# Side-chain replacements in a minibinder against an SRPBCC family protein

The target is an SRPBCC family protein from the FCB group.

Target sequence: MDEKHYNWNVSYSTKLPISSSELWSIISSPKNLENFHPFCNKNKIFKWPGLGSLDEIHYYNGHIYKRNFVKWINNVGYDLFIKQEKYNQSFVKWRIKQSGNYSILTISIFPYIFNTNSKWLNFFPFFFFVKPNLNNYLKNISKGLIYYIKENKKVTKNQFGNHSWFSN

Starting binder sequence: MYRYIGLDLIQLLYDGDPDDREEIREASRQLLASDDPQDRRLVYFLAGLFANSSAREAIRKAQ

Co-folded model of the target and the binder:
Amino acid sequence: MDEKHYNWNVSYSTKLPISSSELWSIISSPKNLENFHPFCNKNKIFKWPGLGSLDEIHYYNGHIYKRNFVKWINNVGYDLFIKQEKYNQSFVKWRIKQSGNYSILTISIFPYIFNTNSKWLNFFPFFFFVKPNLNNYLKNISKGLIYYIKENKKVTKNQFGNHSWFSN
Amino acid sequence: MYRYIGLDLIQLLYDGDPDDREEIREASRQLLASDDPQDRRLVYFLAGLFANSSAREAIRKAQ
């Protein structure tokens, strides 16, 4: 991993009223994004489960991102690279932590930092545009997980609001 | 036809590939025509951040 491109991240944590093993069952299932991800139209599987898993998320706006899983720890989480065909890949971590009678899921996105030689050229677009948009994205996924777990129903398109980068 | 989002324009401008100039113009044009004012603000913000006349020209021609 070329760490010089992954210095900054956006993280969001969700408290869920289930055990870590139950949460792992949800996020380690094939096509799981179709259950709780409000911007996911289709979650296509190529290889699943475990280390080296490959899938796609087809967003409602027509964008398609491929996920390549490079770390897989049962009941704990996974690491993956996500990319569109024409762009450099970003890095993502999902981690589960048991906390009493509930679990906490943390999703961290490390966007590819475009120009490693100029912090100012990267700083302003990241903090004014990328970070707020990805924070809102993760917040919507968090609401989707809460809904899916508490209501035992799949999340529908844009259930918690639209997102101009990933939906329509 | 590829539909550009704000992240695409950011990546195209900062990766600096000279062969992407036409793609930069098209991405800017689509974002300026967007119903989302954040897309339009992004184009103007990036044009200002680039004090470079060549980068500003690419953004300006997209208008």

No binder here has been made or assayed; all structures and binding effects are predictions.

## Trial 1

The binder receives I5->T/L42->I. Its loop residue I5 rests against target H63 and W165, and L42 in helix 3 against target F129. Predicted binding is greatly improved, and this variant becomes the current lead. T5 keeps only W165, I42 keeps F129, binder Q38 gains a hydrogen bond to target N133, and binder Y14 loses packing on target F114. Neither replacement can be credited alone.

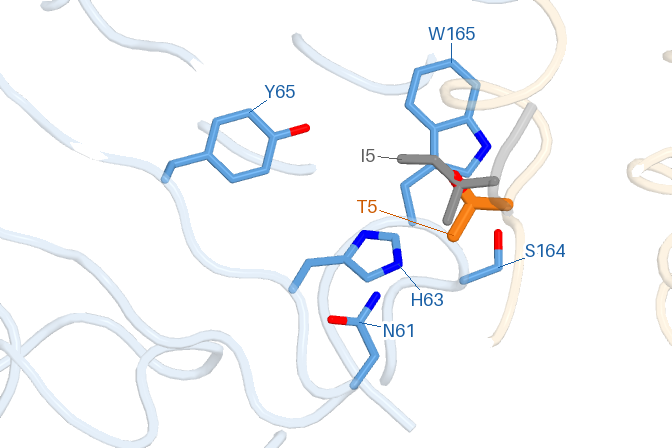
I5->T near target H63 and W165, with the old side chain gray, the new one orange and target residues blue. Only one of the repeated predictions is pictured each time, with dashes for its possible hydrogen bonds; the discussion ignores those that don't recur across predictions.

## Trial 2

Q38->T replaces the helix 3 glutamine that hydrogen-bonds to target N133. Bearing this replacement, the binder is predicted to bind less strongly. T38 has no stable partner, probably because threonine is too short to reach N133.

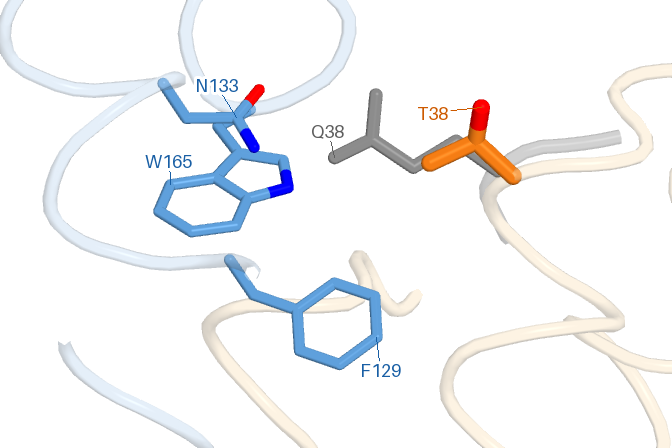
Q38->T with target F129, N133 and W165.

## Trial 3

D8->L removes a helix 1 aspartate that hydrogen-bonds to target H63 and Q84. The computed outcome is a large decline in binding. No reliable binding pose emerges, plausibly because leucine cannot satisfy these polar partners.

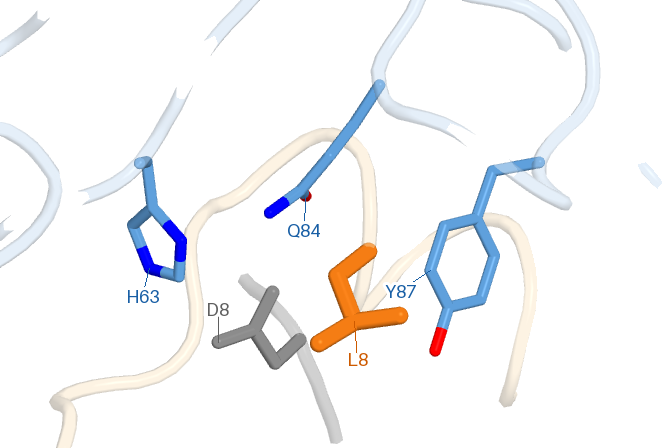
D8->L with target H63, Q84 and Y87.

## Trial 4

E23->S replaces the helix 2 glutamate that forms a salt bridge with target K86. This variant is expected to bind about as tightly as the current lead and is not kept. S23 makes no lasting contact, suggesting that the bridge contributes little.

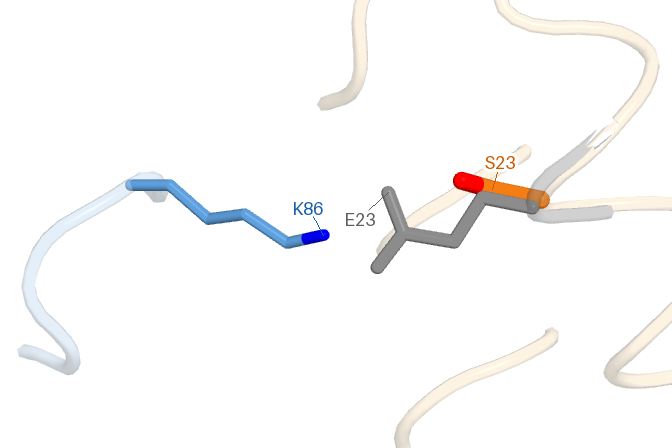
E23->S beside target K86.

## Trial 5

Y2->A truncates a loop tyrosine that lies against target H63 and hydrogen-bonds to H63 and Q84. Modelled binding is essentially unchanged, and the current lead stands. A2 loses these contacts, while binder I10 gains packing on target W165, which may compensate.

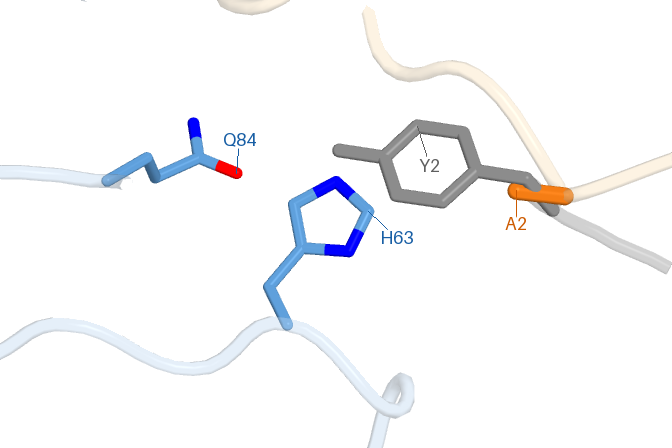
Y2->A with target H63 and Q84.

## Trial 6

L7->D alters a helix 1 leucine nestled against target W165 and F166. With this replacement, the binder is predicted to bind far less strongly. It cannot be placed with confidence, likely because burying a carboxylate against aromatic rings is costly.

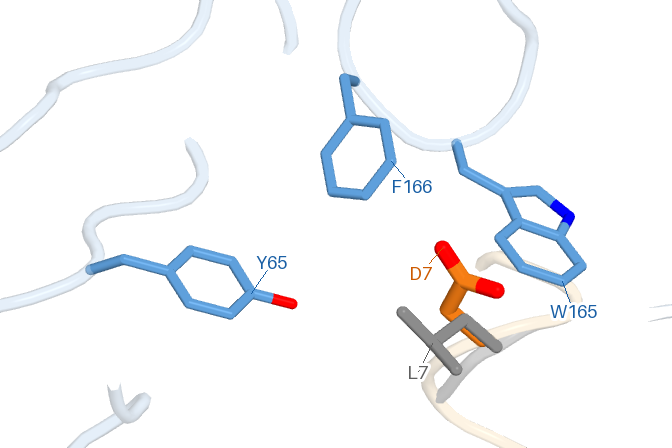
L7->D overlaid on the earlier pose, with target Y65, W165 and F166.

## Trial 7

T5->F/L12->W enlarges two binder residues: T5, touching target W165, and L12 in helix 1, touching target Y87. The predicted result is a steep fall in binding. The pose becomes uncertain; either bulky ring could crowd the interface.

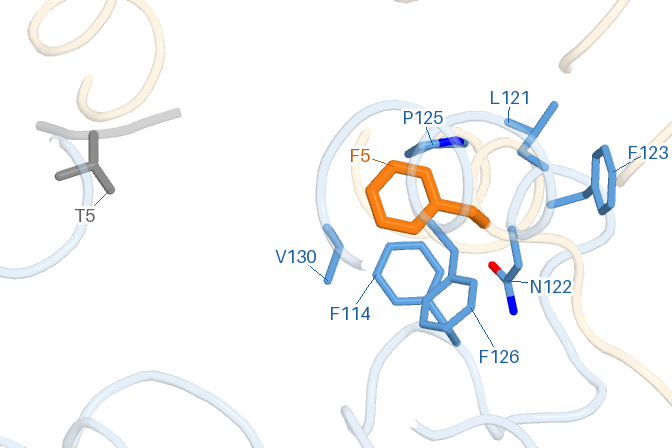
T5->F overlaid on the earlier pose, with target F114, L121 and P125.

## Trial 8

T5->N changes only the loop threonine beside target W165. The variant is expected to bind less tightly than the current lead. N5 still touches W165 and adds a hydrogen bond to its backbone, but the backbone of binder R3 loses its bond to target H63. The new bond may come at the cost of a shifted loop.

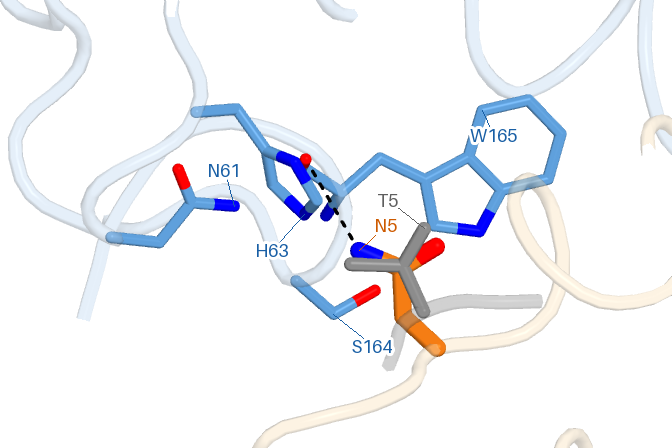
T5->N with target H63, S164 and W165.

## Trial 9

D20->T replaces a loop aspartate that only grazes target K86. Predicted binding is about the same, so D20 stays. T20 has no persistent contact. Binder D8 gains a hydrogen bond to target Y87, while binder D15 loses contacts with target Y87 and N88, changes that may offset each other.

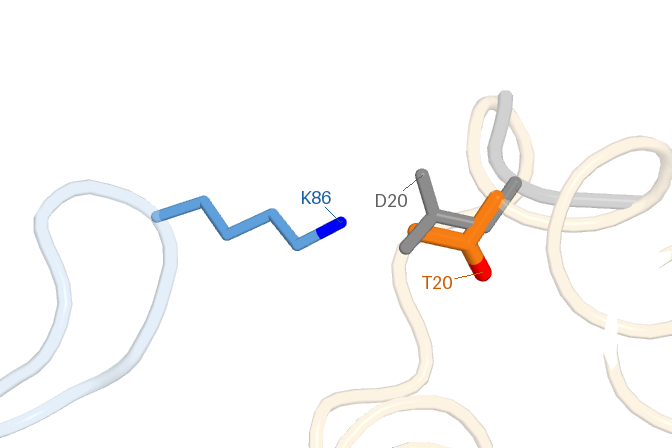
D20->T beside target K86.

## Trial 10

L12->I exchanges the helix 1 leucine on target Y87 for its isomer. Carrying this replacement, the binder is predicted to bind with similar strength, and L12 is retained. I12 also meets Y87, so either aliphatic shape appears adequate.

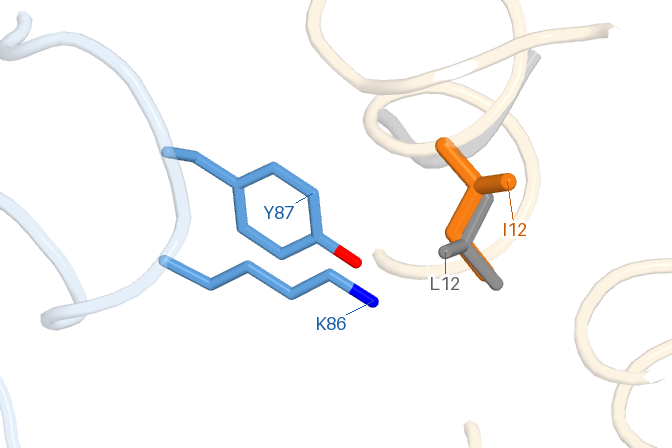
L12->I with target K86 and Y87.

## Trial 11

The binder is changed by E23->K/F45->L. E23 pairs with target K86, and F45 in helix 3 contacts target F124, P125, F128 and F129. The computed outcome is a decline in binding. K23 puts a like charge near K86, and L45 no longer reaches F128. Binder Q38 loses its bond to target N133, and binder D15 its packing on target Y87 and Y112. Repulsion, reduced hydrophobic coverage or both may be responsible.

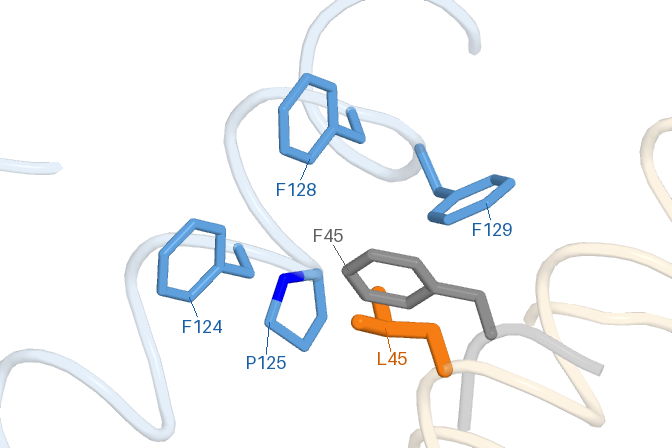
F45->L with target F124, P125, F128 and F129.

## Trial 12

In I10->K/R56->L, binder I10 in helix 1 lightly brushes target I113, F114, F129 and V130, whereas R56 in helix 4 has no regular target partner. The variant is predicted to bind far less tightly than the current lead. No dependable pose is found. Lysine in hydrophobic surroundings is a plausible cause, although R56->L may contribute.

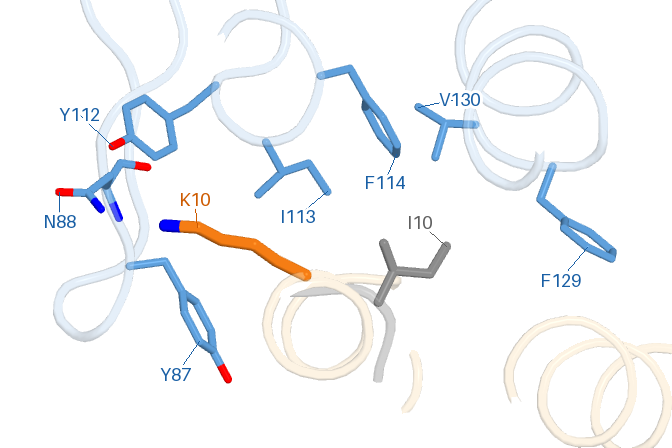
I10->K overlaid on the earlier pose, with target I113, F114, F129 and V130.

## Trial 13

L49->W enlarges a helix 3 residue lying on target L121 and P125. Predicted binding is improved, and the variant becomes the current lead. W49 keeps both contacts, reaches target F124 and hydrogen-bonds to the L121 backbone. The indole probably suits this site by combining a broad nonpolar face with an NH donor. Elsewhere, binder D8, I10 and E23 gain contacts with target Y87, W165 and K86, respectively, while binder D15 loosens from target Y87 and N88.

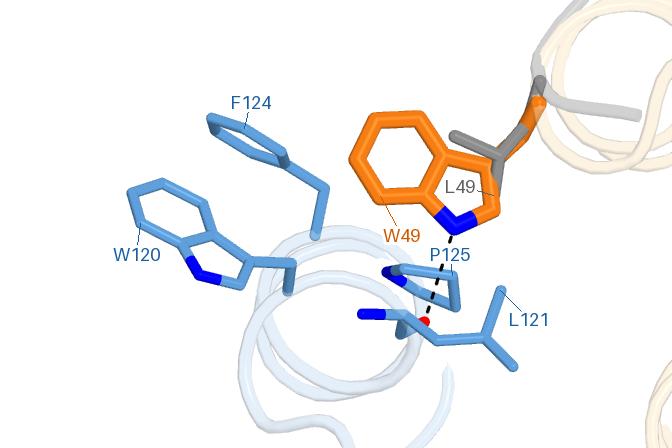
L49->W with target L121, F124 and P125.

## Trial 14

D15->I replaces a helix 1 aspartate now in marginal contact with target Y87 and N88. Bearing it, the binder is expected to bind much less strongly. I15 settles against target N88 and Y112, but binder D8 loses its bond to target Q84, and target K86 loses its salt bridge with binder D20 and packing with binder E23. The added packing may displace this polar network.

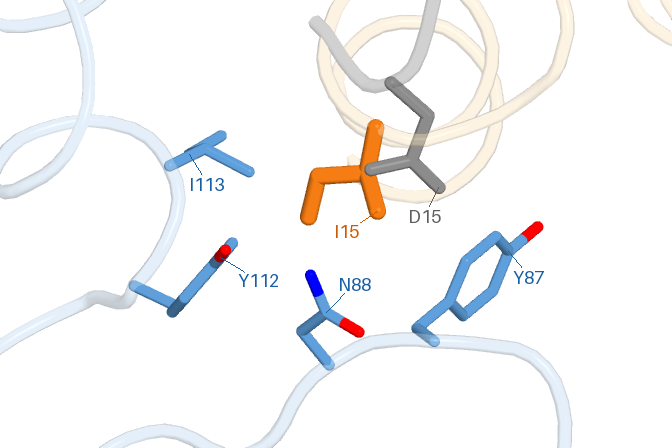
D15->I with target Y87, N88 and Y112.

## Trial 15

Y2->R/Y14->L replaces two binder tyrosines. Y2 engages target H63 and Q84; Y14 in helix 1 sits among target I113, F114, L121, N122 and P125 and hydrogen-bonds to the L121 backbone. The modelled outcome is weaker binding. R2 keeps only Q84, and L14 only F114 and N122. Binder F50 gains contact with target P125, while binder D8 loses its bond to target Y87. Since Y2->A is tolerated, losing Y14 is the likelier cause, though it is not isolated.

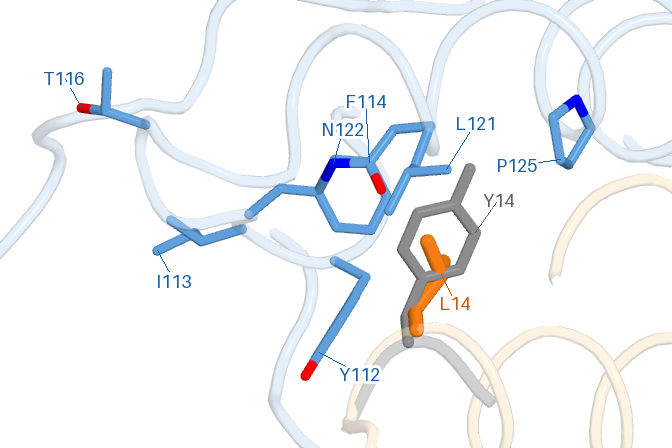
Y14->L with target I113, F114, L121, N122 and P125.

## Trial 16

Q11->F/W49->K alters binder Q11, which touches target Y87 from helix 1, and W49, which covers target L121, F124 and P125. The variant is predicted to bind far less tightly than the current lead. F11 keeps Y87 and adds target I113, K49 has no stable contact, and hydrogen bonds from binder D8 and D15 rearrange. Losing the indole probably matters, but F11 may share the responsibility.

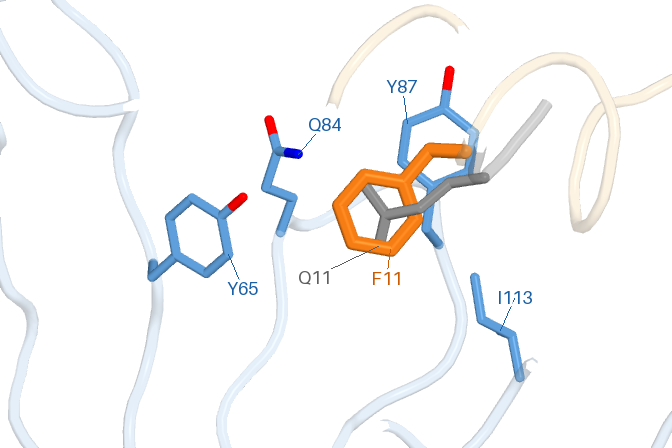
Q11->F with target Y87 and I113.

## Trial 17

Y14->K/E23->D changes the binder tyrosine lodged among target I113, F114, L121, N122 and P125, and the glutamate paired with target K86. Predicted binding is severely impaired. K14 touches only F114, whereas D23 preserves the salt bridge. Binder D8 and F50 lose contacts with target Q84 and L121, respectively. Given the tolerance of E23->S, the missing tyrosine is the more probable explanation.

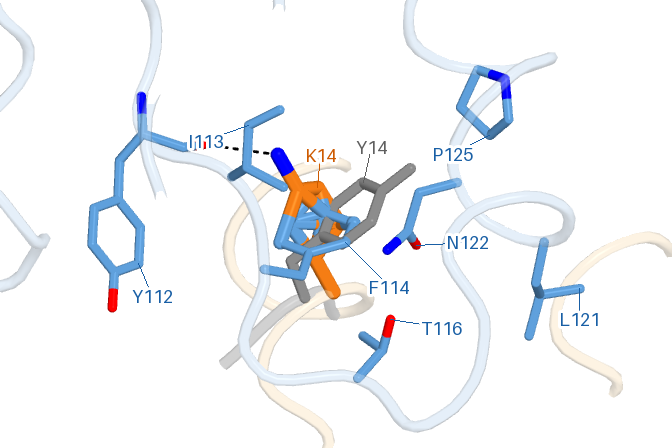
Y14->K with target I113, F114, L121, N122 and P125.

## Final design and target preferences

The best design carries I5->T/L42->I/L49->W and is predicted to bind far better than the starting binder, with a confidently modelled interface.

Final binder sequence: MYRYTGLDLIQLLYDGDPDDREEIREASRQLLASDDPQDRRIVYFLAGWFANSSAREAIRKAQ

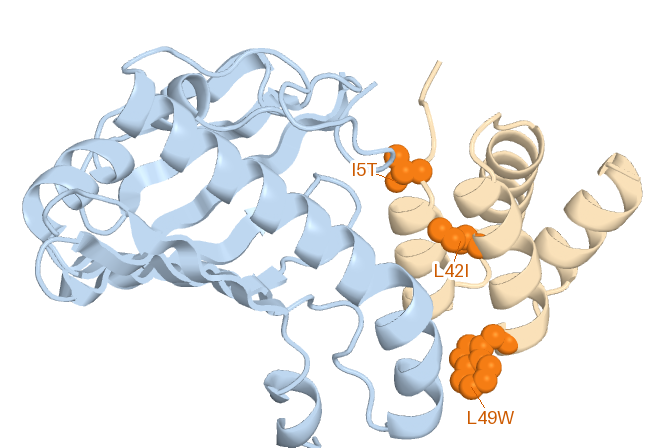
The final complex, with the target pale blue, the binder pale orange and side chains differing from the start as orange spheres.

The predictions favor broad aromatic coverage of the target's helical patch at L121, F124, P125, F128 and F129. Tryptophan at binder position 49 has direct support, while the case for binder Y14 and F45 rests on paired replacements. They also favor nonpolar binder L7 against target W165 and F166, probably a nonpolar residue at position 10, and the combination of T5 and I42.

The favored polar anchors are binder D8, near target Q84 and Y87, and binder Q38, long enough to reach target N133. Binder positions 2, 12, 20 and 23 each tolerate the single replacement tried.

The predictions disfavor aspartate at binder position 7, asparagine at 5, and aliphatic residues in place of D8 or D15. Paired trials also caution against lysine at 10, 14, 23 or 49 and large rings at both 5 and 12. An added contact can accompany weaker predicted binding when existing hydrogen bonds are lost.